Side-Chain Substitutions in an Antibody Fv Modelled Against a DUF905 Protein

The target was a DUF905 domain-containing protein from Enterobacterales.

Target sequence: MHTEPALSLPDGPFTRHQATSLTELYKNVAIEDDQGTHFRLVVRYNGTMVWRAWNFEPEAGRLLNCYITSYGIRKP

Starting Fv, with heavy (H:) and light (L:) chains each numbered sequentially: VH: QVQLVQSGAEVKKPGASVKVSCKASGYTLAFNKIHWVRQAPGQGLEWIGEFNGIINYTNYNEKFKSKATMTVDTSTNTAYMELSSLRSEDTAVYYCASKSFTLWNNIEAYWGQGTLVTVSS VL: DIQMTQSPSSLSASVGDRVTITCSASSSIFDVYWYQQKPGKAPKLLIYDNTNLQSGVPSRFSGSGSGTDYTFTISSLQPEDIATYYCQQVRTSYTTFGQGTKVEIK

Here is the predicted structure of the unmutated complex.
Amino acid sequence: MHTEPALSLPDGPFTRHQATSLTELYKNVAIEDDQGTHFRLVVRYNGTMVWRAWNFEPEAGRLLNCYITSYGIRKP
Amino acid sequence: QVQLVQSGAEVKKPGASVKVSCKASGYTLAFNKIHWVRQAPGQGLEWIGEFNGIINYTNYNEKFKSKATMTVDTSTNTAYMELSSLRSEDTAVYYCASKSFTLWNNIEAYWGQGTLVTVSS
Amino acid sequence: DIQMTQSPSSLSASVGDRVTITCSASSSIFDVYWYQQKPGKAPKLLIYDNTNLQSGVPSRFSGSGSGTDYTFTISSLQPEDIATYYCQQVRTSYTTFGQGTKVEIK
Repeated sequence: MHTEPALSLPDGPFTRHQATSLTELYKNVAIEDDQGTHFRLVVRYNGTMVWRAWNFEPEAGRLLNCYITSYGIRKP
Repeated sequence: QVQLVQSGAEVKKPGASVKVSCKASGYTLAFNKIHWVRQAPGQGLEWIGEFNGIINYTNYNEKFKSKATMTVDTSTNTAYMELSSLRSEDTAVYYCASKSFTLWNNIEAYWGQGTLVTVSS
Repeated sequence: DIQMTQSPSSLSASVGDRVTITCSASSSIFDVYWYQQKPGKAPKLLIYDNTNLQSGVPSRFSGSGSGTDYTFTISSLQPEDIATYYCQQVRTSYTTFGQGTKVEIK
């Protein structure tokens, strides 16, 4: 598996594959509100949501990357 | 416990500028977002923009991009919005506001008490 | 940008009546919030994410809808519900309020 692109999202919209890669790397990052073509990536810390964004939003990846860097907890 | 306390009312002449403050307690602005919203007399709510402290990034409503400047002073946990080149149409109550998530996806919203800015000659 | 159009602009109803306010978005949206504002006060969040009641908000308030059409309902209007109500669409990078609906008692 190639993990470098999965450690960061593109600055804008992101794909399901990109999101899934991050949910496999971080125990506190999850896909939620999944409506098929539209879904959210959610970052939680100590049970509290700290950020979320829809996969189609113009700055979604850039902001998610910041929150994952700050709050992400890697799986062993 | 989150509290947003804004500076007092201001009266300004056209062409002047004003800086409204919003002091937060129970909510760390350096790592969170703060929104600014205005309401002209008898009118509805209008979103001016937001400051996101974790990435030091500001999103402005296009209408306000050349008029408003949003900043945060992390040492005092205080947000500021400066409005330049004031016109009479800028007379409004200005609010700071935030939303935070709690456990189980609950959202809590916090609003400052509002700051009346009056622009008259 | 996404425009939010509220209907009606104002209404009068009797205590106990069912009150319905709608918001129509200019294109599909996913997150709608509803606020109550009384004269001289800051807005108060009542409903987030379309249907979820804020803590401490009476169960007579509800929200529904999807896509472009969203509805806010007061099942039995009370005297303390006199206010202006706003919908808000929320995105990561911007947000838009509806123009408001003034609710009065007959």

All structures and binding effects described here were predicted by computation rather than measured.

Trial 1. The H:Tyr57→Asn, L:Asp49→Thr mutant was predicted to bind less avidly than the starting design. L:Asp49, in CDR-L2, had formed a salt bridge with target Arg52, while H:Tyr57, in CDR-H2, had only grazed target Glu59 and Arg62. The mutant could not be placed reliably. Loss of the charge pair was a plausible cause, although neither substitution was tested alone.

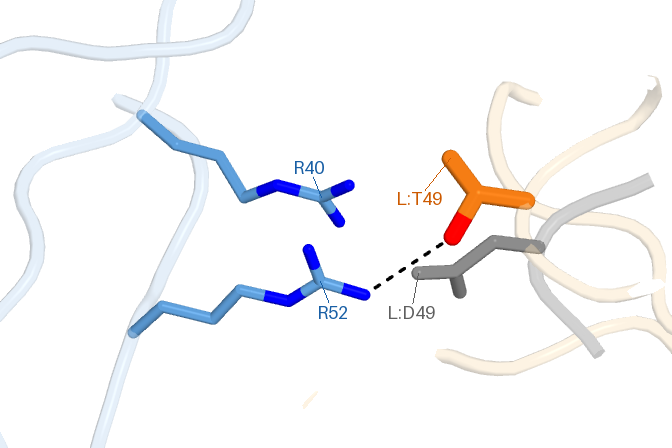
L:Asp49→Thr near target Arg40 and Arg52, with the old side chain gray, the new one orange and target residues blue. The close-ups each come from a single predicted structure, whose polar contacts are dashed; the text goes by what most predictions agree on, which may be fewer bonds.

Trial 2. With H:Ile107→Leu engineered into the binder, the target was expected to find it an essentially unchanged partner. This CDR-H3 isoleucine had only brushed target Arg52, and leucine made no lasting contact, which suggested that the position contributed little.

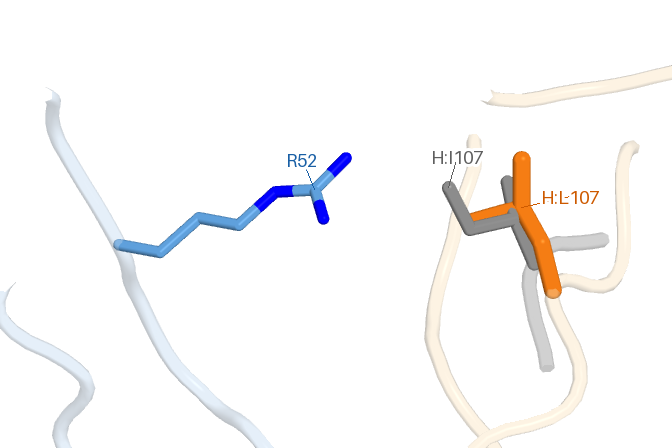
H:Ile107→Leu near target Arg52.

Trial 3. The predicted effect of H:Asn52→Leu with L:Thr92→Ser was neither stronger nor weaker binding. In CDR-H2, leucine packed against target Tyr67, which asparagine had scarcely reached. In CDR-L3, serine kept both hydrogen bonds to target Glu57 but, lacking threonine's methyl group, lost the packing on target Trp51 and Leu63. Gains and losses may have cancelled.

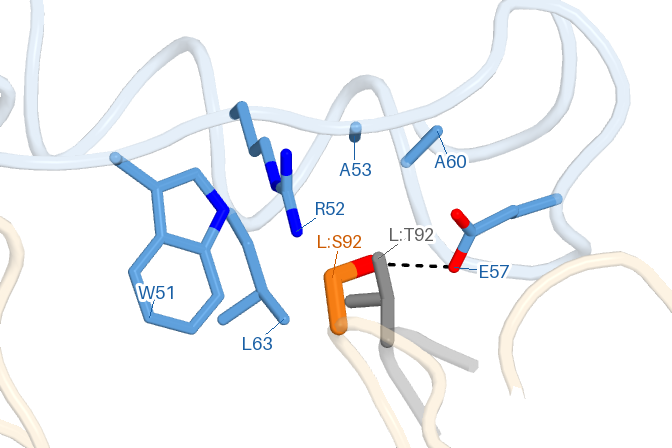
L:Thr92→Ser among target Trp51, Glu57 and Leu63.

Trial 4. The L:Arg91→Gly mutant was predicted to bind about as well as the starting design, still the best so far. The CDR-L3 arginine had rested against target Glu57, which glycine hardly touched. L:Thr92 gained packing on that glutamate and L:Asp49 gained a salt bridge to target Arg40, perhaps compensating.

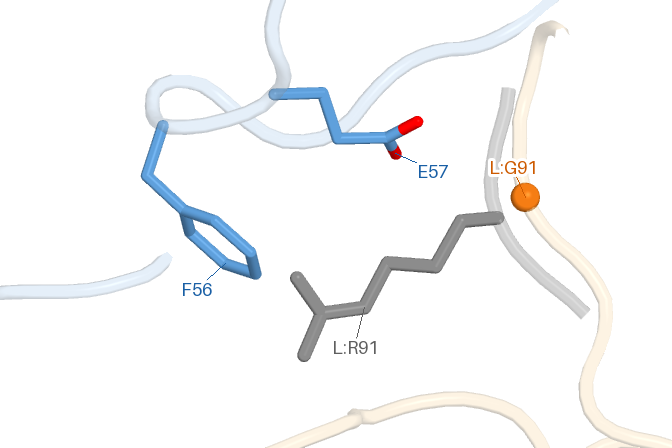
L:Arg91→Gly beside target Phe56 and Glu57.

Trial 5. Introducing L:Phe30→Ile and L:Asp49→Ser made the binder a looser partner in the prediction. The CDR-L1 phenylalanine had lain against target Gln35, His38, Trp54 and Phe56, a largely aromatic patch suited to a flat ring. Serine, meanwhile, could not replace aspartate's charge opposite target Arg52. No dependable pose emerged, and either loss could have been responsible.

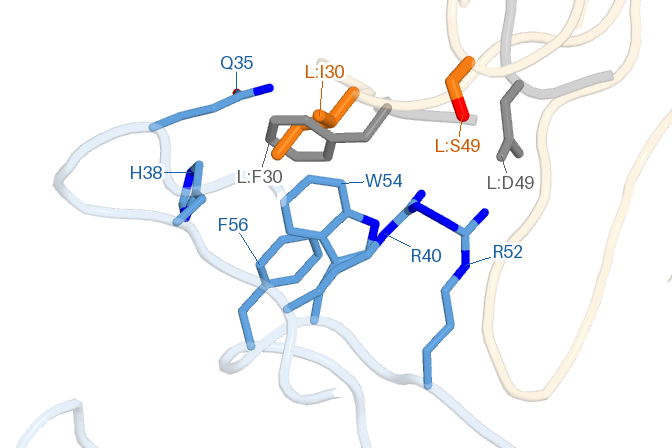
L:Phe30→Ile and L:Asp49→Ser with target His38, Arg52, Trp54 and Phe56.

Trial 6. The expected effect of H:Ile107→Phe with L:Ser93→Thr was little change in binding. Like leucine before it, phenylalanine at H:107 found no stable contact. In CDR-L3, threonine packed against target Glu59, whereas serine had only skimmed target Glu57 and Pro58, but the added contact brought no evident benefit.

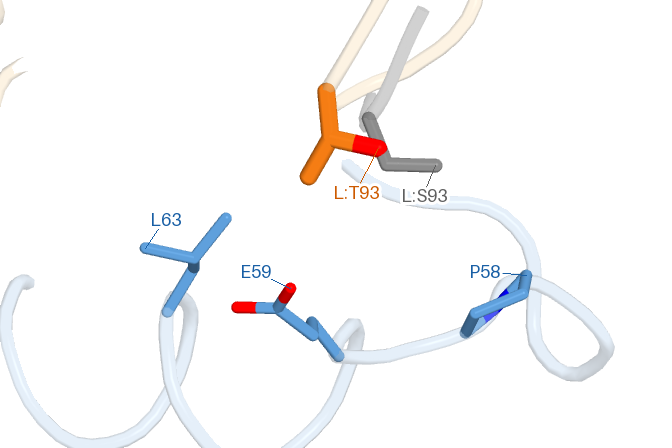
L:Ser93→Thr near target Pro58, Glu59 and Leu63.

Trial 7. The H:Phe101→Met, L:Phe30→Asn mutant was predicted to bind less avidly than the best design so far. H:Phe101, in CDR-H3, had packed against Met49 and Arg52 on a target strand, and L:Phe30 against the aromatic patch. With both rings removed, the binding geometry became uncertain. Flexible methionine and small, polar asparagine presumably offered poorer packing, but their effects could not be separated.

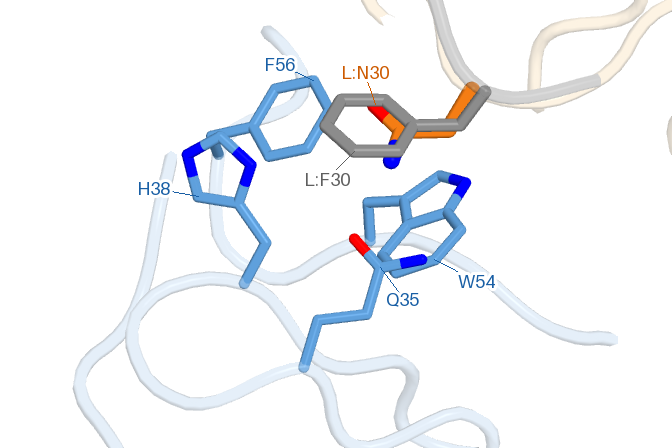
L:Phe30→Asn beside target Gln35, His38, Trp54 and Phe56.

Trial 8. With H:Phe101→Leu alone, the target was expected to find the binder a looser partner. Leucine preserved hydrophobic character, yet the complex could no longer be modelled with confidence. This implied that packing against target Met49 and Arg52 required more than a nonpolar group, probably the breadth of an aromatic ring.

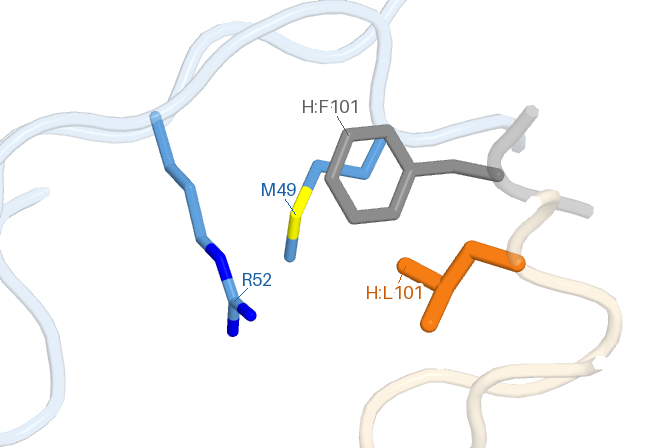
H:Phe101→Leu beside target Met49 and Arg52.

Trial 9. The predicted effect of H:Phe101→Trp was stronger binding. Tryptophan retained the contacts with target Met49 and Arg52, and its larger ring plausibly covered them better, consistent with the leucine and methionine results. Elsewhere, H:Asn52 gained a hydrogen bond to target Tyr67, and H:Ile54 and H:Ile55 gained packing on the helical target residues Tyr71 and Tyr67, respectively. Some contacts lapsed, including that of H:Lys33 with target Trp51. This mutant became the best design so far.

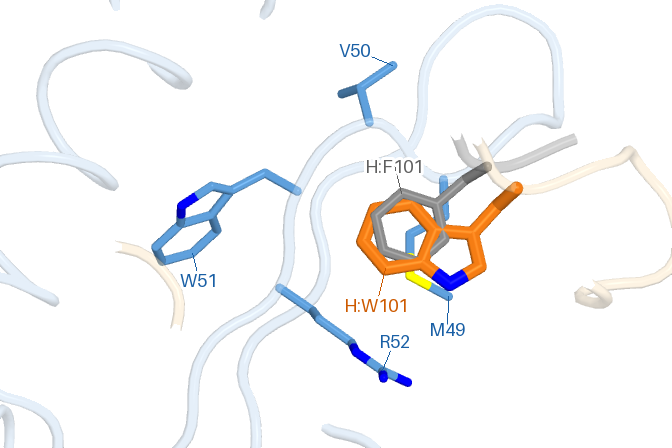
H:Phe101→Trp along target Met49, Val50, Trp51 and Arg52.

Trial 10. The H:Leu103→Ala, L:Thr92→Ile mutant was predicted to bind much as the best design so far did. Alanine gave up the CDR-H3 leucine's packing on target Gly47 and Thr48. Isoleucine lost a hydrogen bond to target Trp51 but kept the backbone bond to target Glu57, and extended its packing from target Ala53 and Leu63 to Trp51, Glu57 and Ala60. Broader nonpolar contact may have offset the losses.

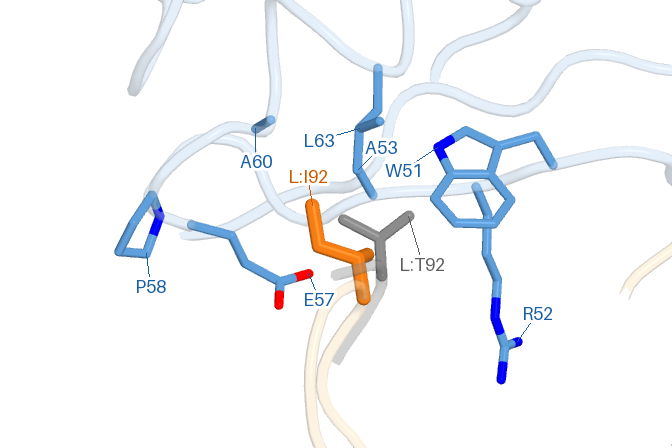
L:Thr92→Ile among target Trp51, Ala53, Glu57, Ala60 and Leu63.

Trial 11. Engineering in H:Lys33→Arg and H:Asn105→Asp gave a tighter partner in the prediction. In CDR-H1, lysine had only grazed target Tyr67, whereas arginine packed against target Trp51, a pairing suited to its flat, charged tip. In CDR-H3, aspartate turned a hydrogen bond with target Arg44 into a salt bridge and packed on target Met49, although it lay near the like-charged target Glu32. H:Trp101 also reached target Val50 and Trp51, while H:Leu103 lost its packing. Either substitution could have driven the gain, and both were carried forward.

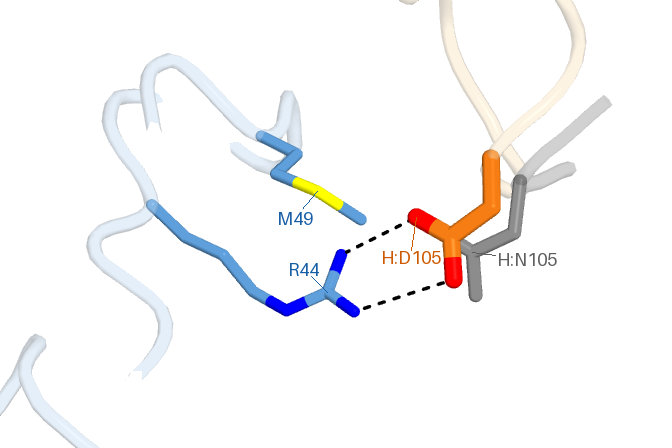
H:Asn105→Asp beside target Arg44 and Met49.

Trial 12. The computed effect of H:Thr102→Gly was neither stronger nor weaker binding. Both residues made only glancing contact with target Thr48, so this CDR-H3 side chain appeared dispensable.

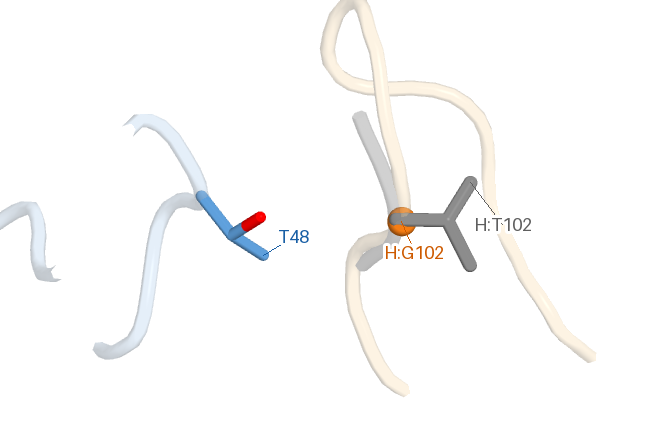
H:Thr102→Gly near target Thr48.

Trial 13. The H:Asn52→His, H:Asn106→Arg mutant was predicted to bind more avidly than the best design so far. Histidine preserved the hydrogen bond to target Tyr67 and added ring packing on target Trp51. H:Ile55 regained contact with target Tyr67, and H:Tyr57 and L:Thr92 packed on target Leu63. Neither residue at H:106, in CDR-H3, steadily touched the target. The contacts thus pointed to histidine, but an indirect contribution from arginine could not be excluded. Both substitutions were retained.

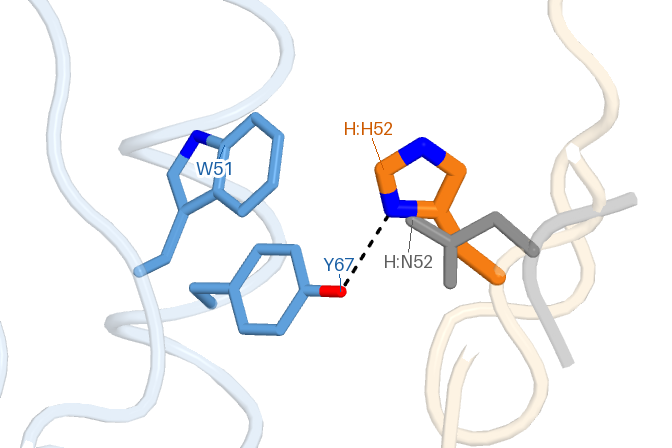
H:Asn52→His beside target Trp51 and Tyr67.

Trial 14. With H:Ile54→Val and H:Trp104→Gly introduced, the target was expected to find the binder a largely unchanged partner. The shorter valine in CDR-H2 kept contact with target Tyr71 but lost target Tyr67. Neither tryptophan nor glycine at H:104, in CDR-H3, engaged the target persistently, which probably explained why so large a truncation was tolerated.

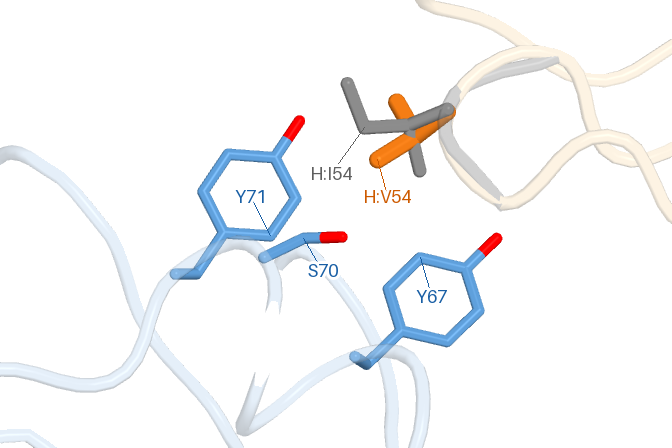
H:Ile54→Val near target Tyr67, Ser70 and Tyr71.

Trial 15. The predicted effect of H:Phe31→Gly with L:Arg91→Ser was weaker binding. At H:31, in CDR-H1, both residues only brushed target Tyr71. Serine lost arginine's packing on target Glu57, and L:Thr92 lost contact with target Leu63. Since glycine had been tolerated at L:91 in an earlier background, these contacts did not fully explain the decline. Greater flexibility in CDR-H1 was another possibility.

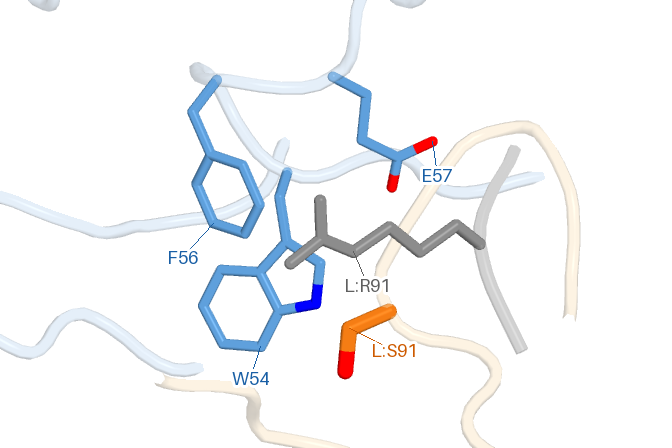
L:Arg91→Ser near target Trp54, Phe56 and Glu57.

The best design overall came from trial 13 and carried H:Lys33→Arg, H:Asn52→His, H:Phe101→Trp, H:Asn105→Asp and H:Asn106→Arg. It was predicted to bind far better than the starting design, through a confidently modelled interface.

Final sequence: VH: QVQLVQSGAEVKKPGASVKVSCKASGYTLAFNRIHWVRQAPGQGLEWIGEFHGIINYTNYNEKFKSKATMTVDTSTNTAYMELSSLRSEDTAVYYCASKSWTLWDRIEAYWGQGTLVTVSS VL: DIQMTQSPSSLSASVGDRVTITCSASSSIFDVYWYQQKPGKAPKLLIYDNTNLQSGVPSRFSGSGSGTDYTFTISSLQPEDIATYYCQQVRTSYTTFGQGTKVEIK

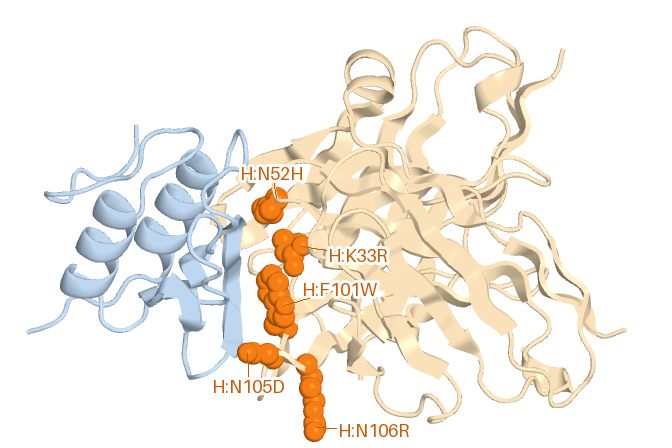
The final complex, with the target pale blue, the binder pale orange and side chains that differ from the start shown as orange spheres.

For this target, the predictions favored a large aromatic at H:101, lying along the target strand from Met49 to Arg52. The best design surrounded target Trp51 further with H:Arg33, H:His52 and L:Thr92, the histidine also hydrogen-bonding to target Tyr67. Acidic side chains met the target's arginines: H:Asp105 paired with Arg44, L:Asp31 with Arg40 and Arg52, and L:Asp49 with Arg52. Nonpolar residues at H:54 and H:55 covered the target helix around Tyr67, L:Phe30 occupied the patch around target Trp54, and the L:92 backbone held target Glu57. Positions H:102, H:104 and H:107 appeared permissive. The predictions argued most directly against replacing the H:101 ring with an aliphatic side chain. On the evidence of paired substitutions only, they also disfavored removing the L:30 ring or the L:49 charge, and truncating H:31 and L:91 together.